The target is a DUF1987 domain-containing protein from Inhella, and the sequence here may cover just one domain of it.

Target sequence: MNSLHIEGSVSSPSIHADAERGTLEMAGDSYPENSFELFGPLIDWIEAYFRADDKPLQLRLKLRYLNTSSVKIMMDIFDLLEDQHRSGREVGVLWLYDARNERVAELAEEFKEDCSFPFQIQALAE

Its site is mostly helical, with nonpolar side chains (Val71, Met75, Leu107, Phe111), acidic ones (Asp76, Asp79, Glu106, Glu110, Glu113, Asp114) and basic ones (Lys72, Arg86, Arg103). A 78-residue minibinder faces it with two helices.

Starting binder sequence: GSAGYVKIRLVLVRDENGRLKVVIHIYREDDGDFTLTREEVRELLRAILDALEVLEERYGEIRVDINEIFRLLRRFRR

The predicted pose of the binder on its target:
């Protein structure tokens, strides 16, 4: 199972998926012109990871701004996690945010409302 | 059960700075108070986001506050 690495930009998040560690890290702002090109490989990676065996997956997010297409992608990702959780796989989300930007926490709480797996939202102090 | 269809209406307006923003109306034709299941709220959210993408393609950048959309939909969750 190969790792996935996508370098971030001012308008797109960095993405680091590590199959050996069972981690997926995403950080930054997300308002890409072509969300399918950016996120297609990520969705493919997650689906392949879940097909390969029964290993846990932990998401570590430092996402800030998400445009409408990015919100839809995150809903899809969390739905994939929820499906796996309901089938017995260990999955989890840790969403880290800058304490000065409470709007990120508000957004993360809305996603958390629809998830039944562990979903932690934590402020980072300066 | 399902009693009638929930409808959305998106209205484009310009703010005082000339930027487009969207006003979102959610209603049922029978005008009664109603609640939605979590799955129905998620389907409605996806439909709203899809419509906003179409409007942005047609009219250019539209000011969207995602947190306000979530807050609007929360009024209908049971």
């Amino acid at each position: 199972m190969n790792s996935l690495h996508i370098e971030g930009s001012v308008s797109s998040p960095s993405i680091h998926a590590d199959a050996e560690r069972g981690t997926l890290e995403m950080a930054g702002d997300s308002y890409p012109e072509n969300s399918f090109e950016l996120f297609g490989p990520l969705i493919d990676w997650i689906e392949a990871y879940f097909r390969a065996d029964d290993k846990p997956l932990q998401l570590r997010l430092k996402l800030r701004y998400l445009n409408t297409s990015s919100v839809k992608i995150m809903m899809d990702i969390f739905d994939l996690l929820e499906d796996q959780h309901r089938s017995g796989r260990e999955v989890g989300v840790l969403w880290l945010y800058d304490a000065r930007n409470e709007r990120v926490a508000e957004l993360a709480e809305e996603f958390k409302e629809d998830c039944s797996f562990p979903f932690q939202i934590q402020a980072l102090a300066e | 059960g399902s009693a009638g269809y929930v409808k959305i209406r998106l209205v484009l307006v310009r703010d005082e700075n000339g930027r487009l923003k969207v006003v979102i109306h959610i209603y049922r034709e029978d005008d009664g108070d109603f609640t939605l299941t979590r799955e129905e709220v998620r389907e409605l959210l996806r439909a709203i986001l899809d419509a906003l993408e179409v409007l942005e393609e047609r009219y250019g950048e539209i000011r969207v506050d995602i947190n306000e959309i979530f807050r609007l939909l929360r009024r209908f969750r049971r």

All structures and outcomes here are model predictions, so experiments might show something different. Every mutation is in the binder, and each trial builds on the current lead, at first the starting design.

## Trial 1: positions 46 and 49

Binder Arg46 forms salt bridges with target Asp76 and Asp79, while Leu49 rests against target Thr68, Val71 and Lys72. What happens on changing arginine 46 to asparagine and leucine 49 to valine?

The variant is predicted to bind far worse, with no reliable placement on the target. Lost charge pairing, a shorter nonpolar side chain or both could be responsible.

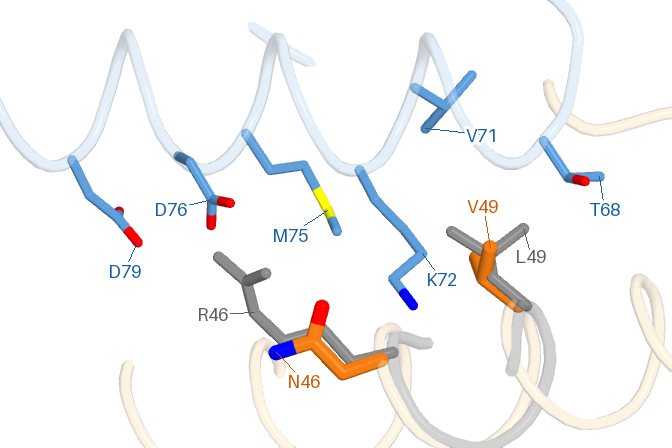
Arginine 46 to asparagine and leucine 49 to valine near target Lys72, Met75 and Asp79, with old side chains gray, new ones orange and target residues blue. Each close-up shows one of several predicted models, with close polar atoms joined by dashes; a bond that most other predictions lack is treated as absent in the text.

## Trial 2: positions 46, 52 and 64

Binder Leu52 lies against target Thr68, which Val64 only grazes. What if arginine 46 to asparagine comes with leucine 52 to asparagine and valine 64 to threonine?

Predicted binding is far worse, and the complex is uncertain. The mutation shared with trial 1 casts suspicion on losing Arg46, without isolating it.

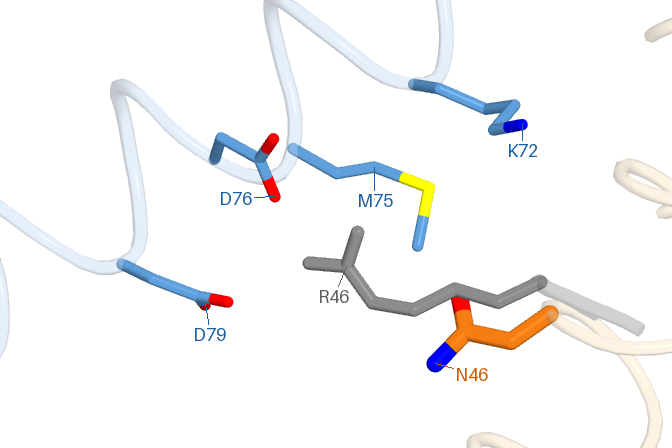
Arginine 46 to asparagine beside target Met75, Asp76 and Asp79.

## Trial 3: positions 27 and 66

Binder Tyr27 has no lasting target contact, and Ile66 meets target Thr68 and Val71. How do tyrosine 27 to phenylalanine and isoleucine 66 to phenylalanine fare?

The design is predicted to bind about as well, and the lead stays. Phe66 keeps both partners and adds target Asn67, so there seems to be room for a ring.

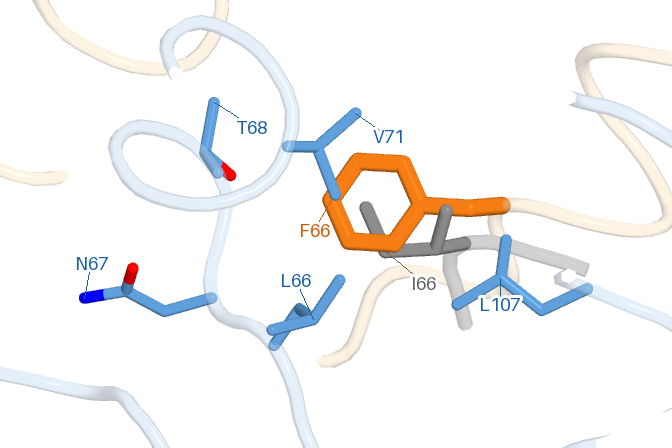
Isoleucine 66 to phenylalanine beside target Asn67, Thr68 and Val71.

## Trial 4: positions 46, 65 and 67

Binder Arg46 pairs with two target aspartates, Asp65 pairs with target Arg103, and Asn67 hydrogen-bonds to target Arg103 and Glu106. What follows from arginine 46 to tyrosine, aspartate 65 to glutamate and asparagine 67 to glutamate?

This combination is predicted to bind worse. Tyr46 hydrogen-bonds to target Asp76 but cannot form salt bridges. Both new glutamates pair with target Arg103, yet Glu67 sits close to target Glu106, where like charges probably repel.

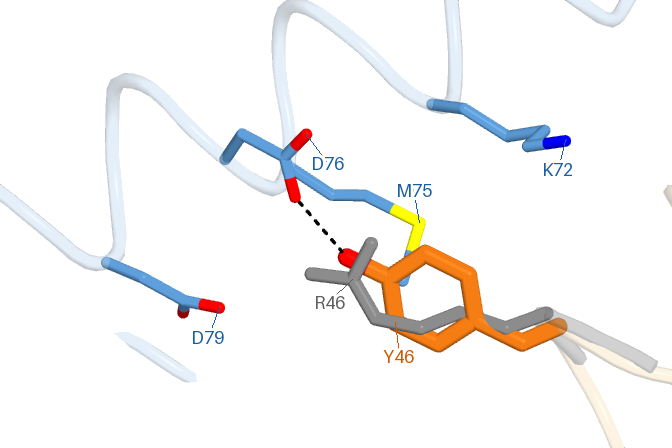
Arginine 46 to tyrosine beside target Lys72, Met75, Asp76 and Asp79.

## Trial 5: positions 66, 67 and 74

Binder Ile66 touches target Val71, Asn67 bonds to target Glu106, and Arg74 pairs with target Glu110. What about isoleucine 66 to glutamate, asparagine 67 to aspartate and arginine 74 to tyrosine?

The model settles on no dependable pose and predicts far worse binding. Adding two acids and removing a base plausibly mismatches this partly nonpolar, partly acidic surface.

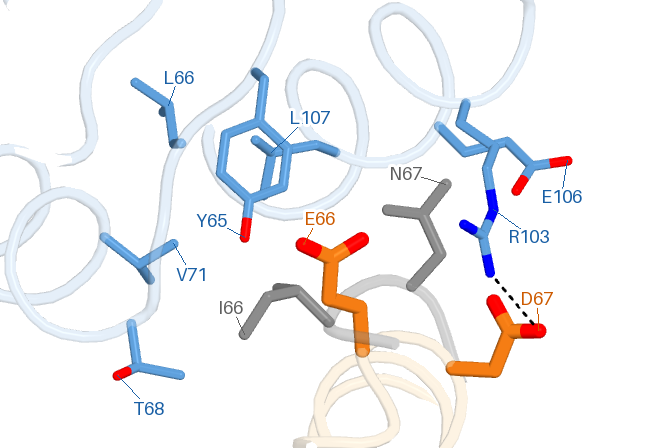
Isoleucine 66 to glutamate and asparagine 67 to aspartate near target Val71, Arg103 and Glu106.

## Trial 6: positions 38, 42 and 70

Binder Arg38 brushes target Glu113 and Asp114, Arg42 bridges target Asp79 and Asp114, and Phe70 leans on target Leu107 and Glu110. Where do arginine 38 to histidine, arginine 42 to methionine and phenylalanine 70 to lysine take the design?

It is predicted to bind far worse, with no convincing complex. Replacing a ring with a charge beside target Leu107 may be costly, as may removing the arginines.

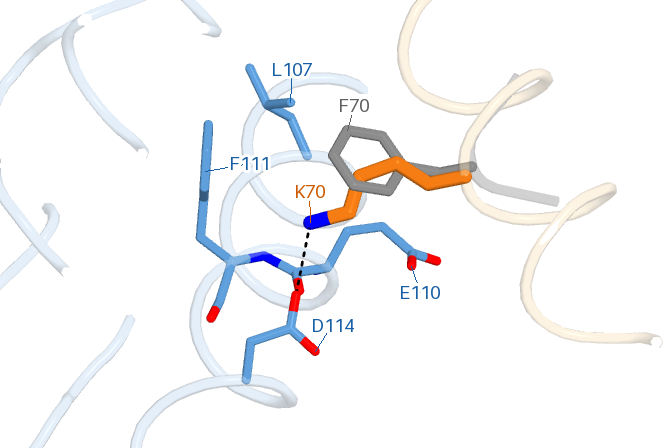
Phenylalanine 70 to lysine near target Leu107, Glu110 and Phe111.

## Trial 7: positions 45 and 77

Binder Leu45 contacts target Met75, and Arg77 just reaches target Glu113. What do leucine 45 to alanine and arginine 77 to leucine do?

Together they are predicted to bind worse. Neither new residue keeps a steady target contact, and alanine is probably too short to reach the methionine.

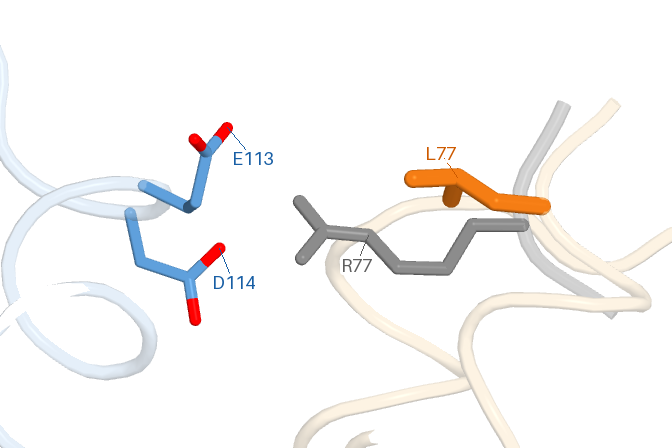
Arginine 77 to leucine near target Glu113 and Asp114.

## Trial 8: positions 66, 67 and 77

Binder Ile66 meets target Thr68 and Val71, Asn67 bonds to target Arg103 and Glu106, and Arg77 skims target Glu113. What comes of isoleucine 66 to phenylalanine, asparagine 67 to alanine and arginine 77 to lysine?

This design is predicted to bind better and becomes the current lead, carrying all three forward. Phe66 adds target Asn67, Ala67 fits against target Glu106, and Lys77 grazes target Asp114. Since Phe66 brought no clear gain in trial 3, the benefit may need the other mutations. The hydrogen bonds of binder Asn67 appear dispensable.

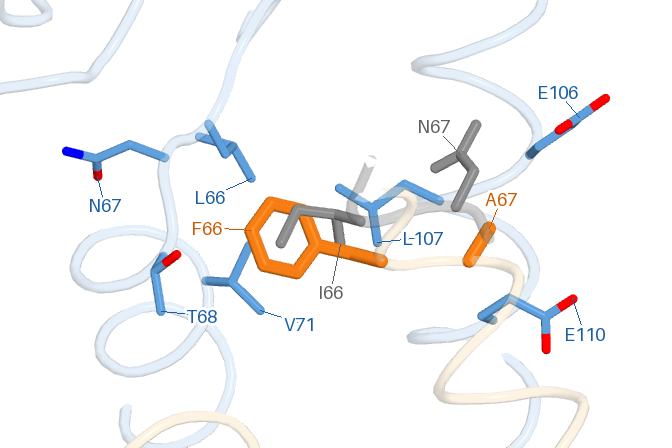
Isoleucine 66 to phenylalanine and asparagine 67 to alanine near target Thr68, Val71 and Glu106.

## Trial 9: positions 42 and 50

Binder Arg42 bridges target Asp79 and Asp114, and Asp50 pairs with target Lys72. Do arginine 42 to lysine and aspartate 50 to glutamine matter?

Predicted binding is essentially unchanged, so neither is kept. Lys42 retains the bridge to target Asp79 and Gln50 hydrogen-bonds to target Lys72, which may be enough.

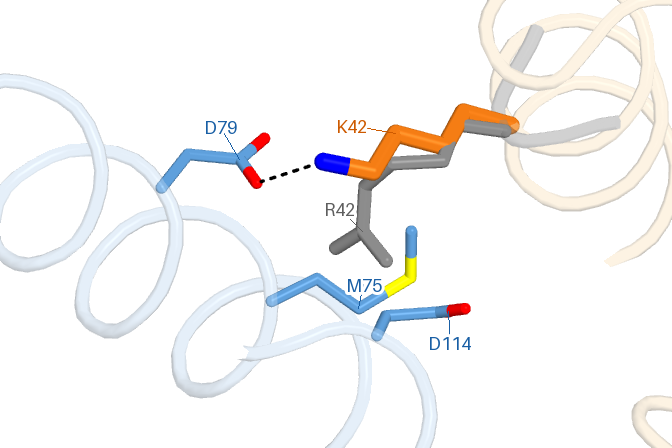
Arginine 42 to lysine near target Asp79 and Asp114.

## Trial 10: positions 42 and 74

Like binder Arg42, Arg74 now pairs with target Asp114, as well as with target Glu110. What is the effect of arginine 42 to asparagine with arginine 74 to histidine?

The pair is predicted to bind much like the lead, which stays. Asn42 hydrogen-bonds to target Asp79. His74 hydrogen-bonds to target Glu110 and Asp114 and nestles against both and Glu113. Binder Lys77 gains a salt bridge to target Asp114, perhaps offsetting those lost.

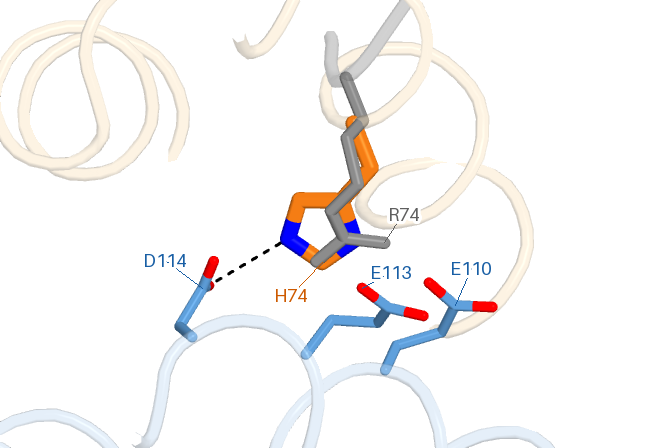
Arginine 74 to histidine among target Glu110, Glu113 and Asp114.

## Trial 11: positions 42 and 74

The same two binder arginines serve target Asp79, Glu110 and Asp114. How does the design respond to arginine 42 to tryptophan and arginine 74 to methionine?

It is predicted to bind worse. Trp42 spreads across target Met75, Asp79, Phe111 and Asp114, while Met74 hardly reaches the target. Comparison with trial 10 suggests that these acids prefer hydrogen-bonding partners to bulk.

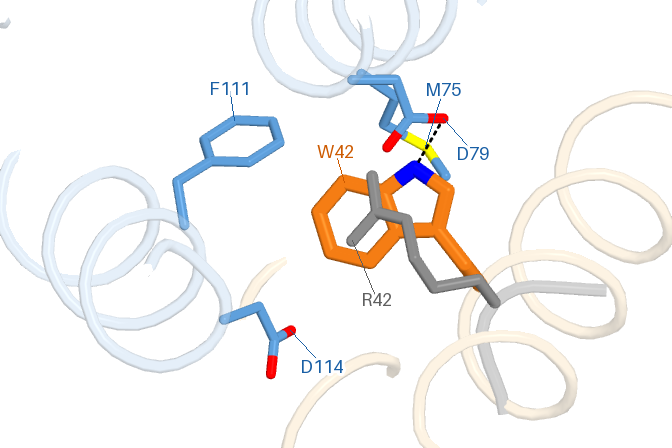
Arginine 42 to tryptophan beside target Met75, Asp79, Phe111 and Asp114.

## Trial 12: positions 65, 66 and 70

Binder Asp65 lightly touches target Arg103. Phe66 and Phe70 share target Val71, and Phe70 also meets target Met75 and Phe111. What results from aspartate 65 to tyrosine, phenylalanine 66 to alanine and phenylalanine 70 to leucine?

Far worse binding is predicted, without a trustworthy pose. Shrinking both rings probably leaves the nonpolar patch poorly covered, though the tyrosine could contribute.

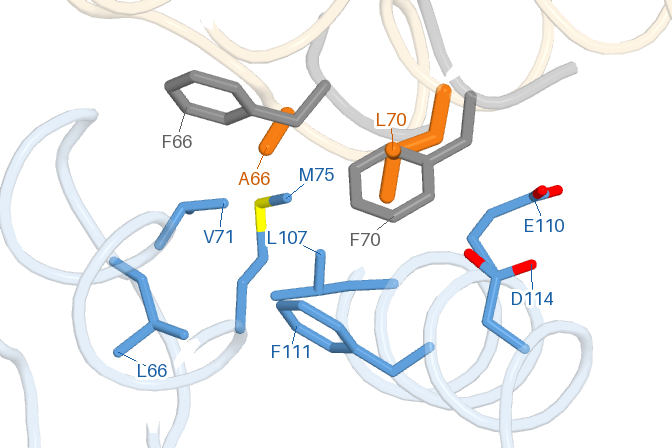
Phenylalanine 66 to alanine and phenylalanine 70 to leucine near target Val71, Met75 and Phe111.

## Trial 13: positions 38 and 49

Binder Arg38 hydrogen-bonds to the backbone of target Asp114, and Leu49 lies against target Thr68 and Lys72. What happens with arginine 38 to valine and leucine 49 to lysine?

The variant is predicted to bind far worse and cannot be placed reliably. Lysine would bring a positive charge beside target Lys72, and the valine side chain cannot make the hydrogen bond, so either may hurt.

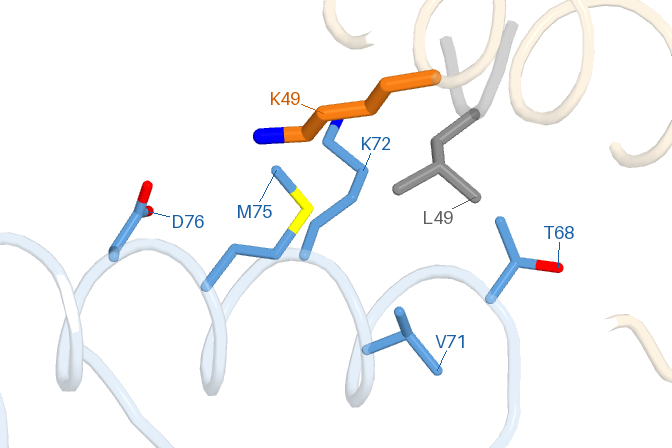
Leucine 49 to lysine, laid onto the earlier design's pose, near target Thr68, Val71 and Lys72.

## Trial 14: positions 42 and 66

Binder Arg42 holds two target aspartates, and Phe66 covers target Asn67, Thr68 and Val71. What if the mutations are arginine 42 to asparagine and phenylalanine 66 to glutamine?

The prediction is for worse binding. Asn42 has no steady partner, and Gln66 trades the ring's packing for a hydrogen bond to the backbone of target Leu66. Because Asn42 was tolerated alongside His74, the lost ring is the likelier cause.

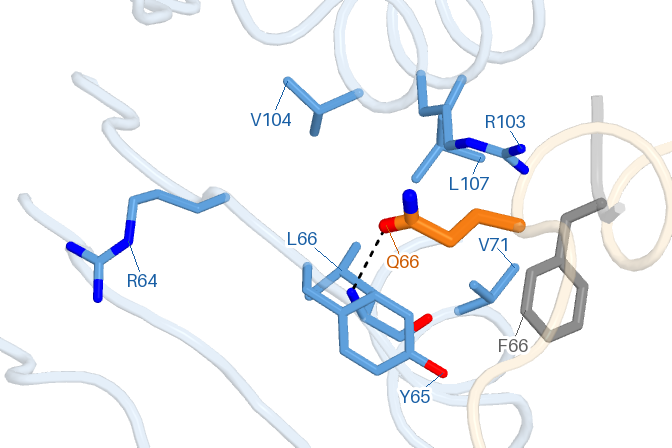
Phenylalanine 66 to glutamine near target Leu66, Val71 and Leu107.

## Trial 15: positions 74 and 76

Binder Arg74 pairs with target Glu110 and Asp114, while Phe76 makes no regular target contact. How do arginine 74 to histidine and phenylalanine 76 to leucine turn out?

The design is predicted to bind better, and both mutations pass into the new lead. His74 again combines hydrogen bonds with close packing among the target's acids, this time with binder Arg42 intact. That may explain the gain, although Leu76, still without a target contact, could help indirectly.

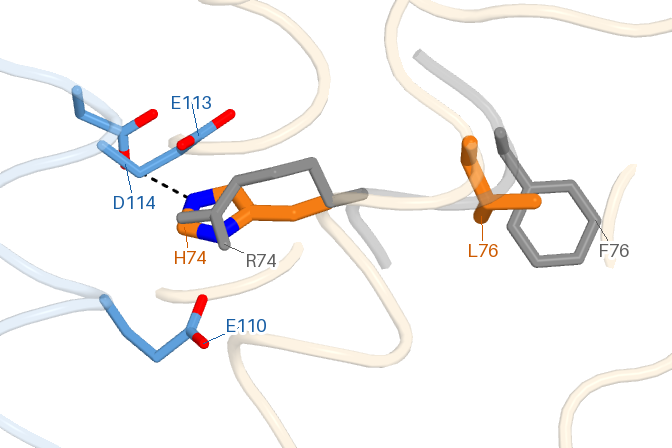
Arginine 74 to histidine and phenylalanine 76 to leucine, with target Glu110, Glu113 and Asp114.

## Trial 16: positions 38, 60 and 74

Binder Arg38 now engages target Asp79 and Asp114, loop residue Gly60 has no steady target contact, and His74 sits among three target acids. What about arginine 38 to lysine, glycine 60 to proline and histidine 74 to asparagine?

This variant is predicted to bind worse. Lys38 only brushes target Asp114, and Asn74 keeps just the hydrogen bond to target Glu110. The missing ring may matter, or proline may strain the loop.

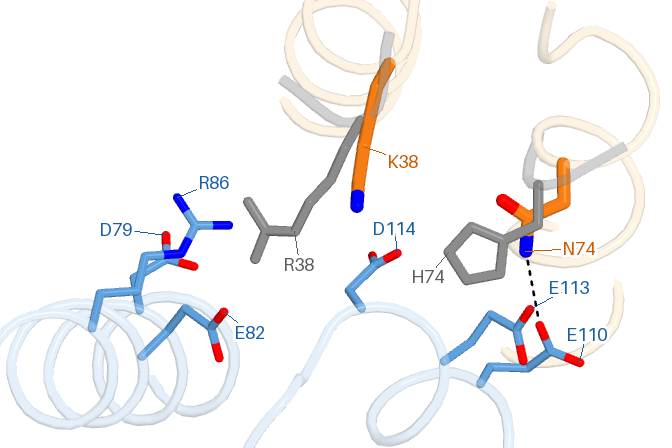
Histidine 74 to asparagine and arginine 38 to lysine near target Asp79, Glu110 and Asp114.

## Trial 17: positions 45, 66 and 71

Binder Leu45 touches target Met75, Phe66 touches target Thr68 and Val71, and Arg71 bridges target Glu106 and Glu110. What follows from leucine 45 to tryptophan, phenylalanine 66 to glutamine and arginine 71 to methionine?

Predicted binding is far worse. Trp45 reaches across target Val71, Met75, Leu107 and Phe111, and Gln66 meets target Val71 and Leu107, but Met71 loses both salt bridges. Binder Arg38 shifts toward target Glu110, suggesting that the bulky tryptophan may displace the helix.

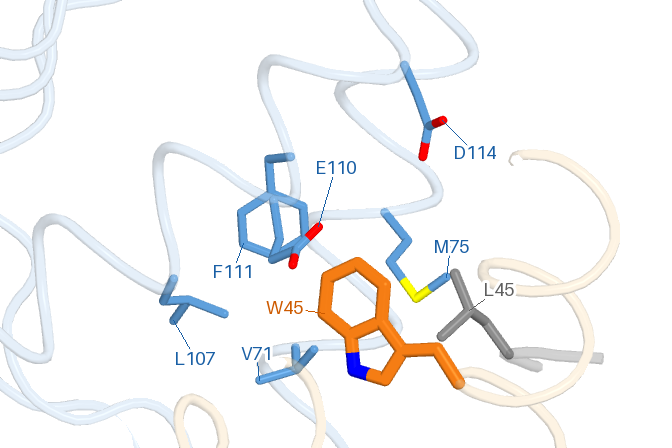
Leucine 45 to tryptophan beside target Val71, Met75, Leu107 and Phe111.

## Trial 18: positions 38 and 78

Binder Arg38 pairs with target Asp79 and bonds to the backbone of target Asp114, while Arg78 has no persistent partner. What do arginine 38 to lysine and arginine 78 to glutamine change?

The design is predicted to bind about the same, so the lead stays. Lys38 loses the salt bridge but keeps the backbone bond, and Gln78 makes no steady contact. This points to the mutations at 60 or 74 as the likelier problem in trial 16.

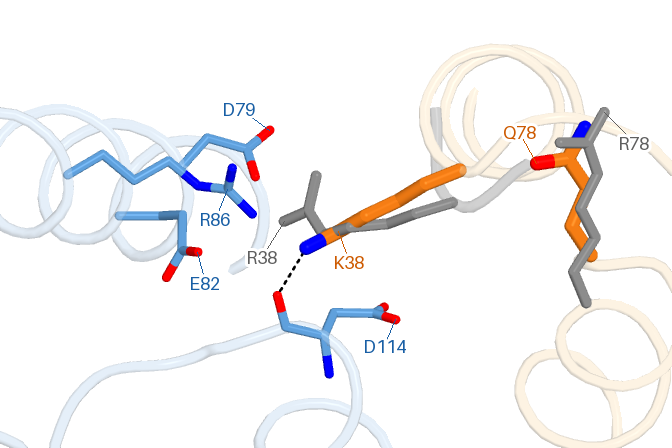
Arginine 38 to lysine and arginine 78 to glutamine, with target Asp79, Arg86 and Asp114.

## What the target wants

The best design comes from trial 15 and carries Phe66, Ala67, His74, Leu76 and Lys77. It is predicted to bind far better than the start, with a confidently modelled interface.

Final binder sequence: GSAGYVKIRLVLVRDENGRLKVVIHIYREDDGDFTLTREEVRELLRAILDALEVLEERYGEIRVDFAEIFRLLHRLKR

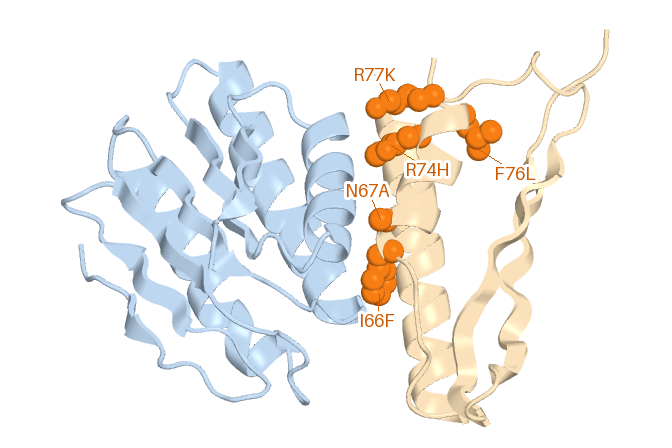
The whole final complex, with the target pale blue, the binder pale orange and side chains that differ from the start as orange spheres.

Though mutations always came in groups, the predictions favor a nonpolar center: leucines at binder positions 45 and 49, phenylalanine or isoleucine at 66, and phenylalanine at 70, together covering target Thr68, Val71, Met75, Leu107 and Phe111. A small alanine suits binder position 67.

Around that center, they favor binder Arg46 facing target Asp76 and Asp79, Arg71 facing target Glu106 and Glu110, and His74 between target Glu110 and Asp114. Binder position 38 accepts arginine or lysine, as does 42, where asparagine passes in one setting. Binder Asp50 and Glu53 complement target Lys72, with glutamine tolerated at 50.

The predictions disfavor designs that shrink the central side chains or make them polar, put an acid at binder position 67, give up Arg46, or introduce tryptophan at 42 or 45, however much of the target it touches.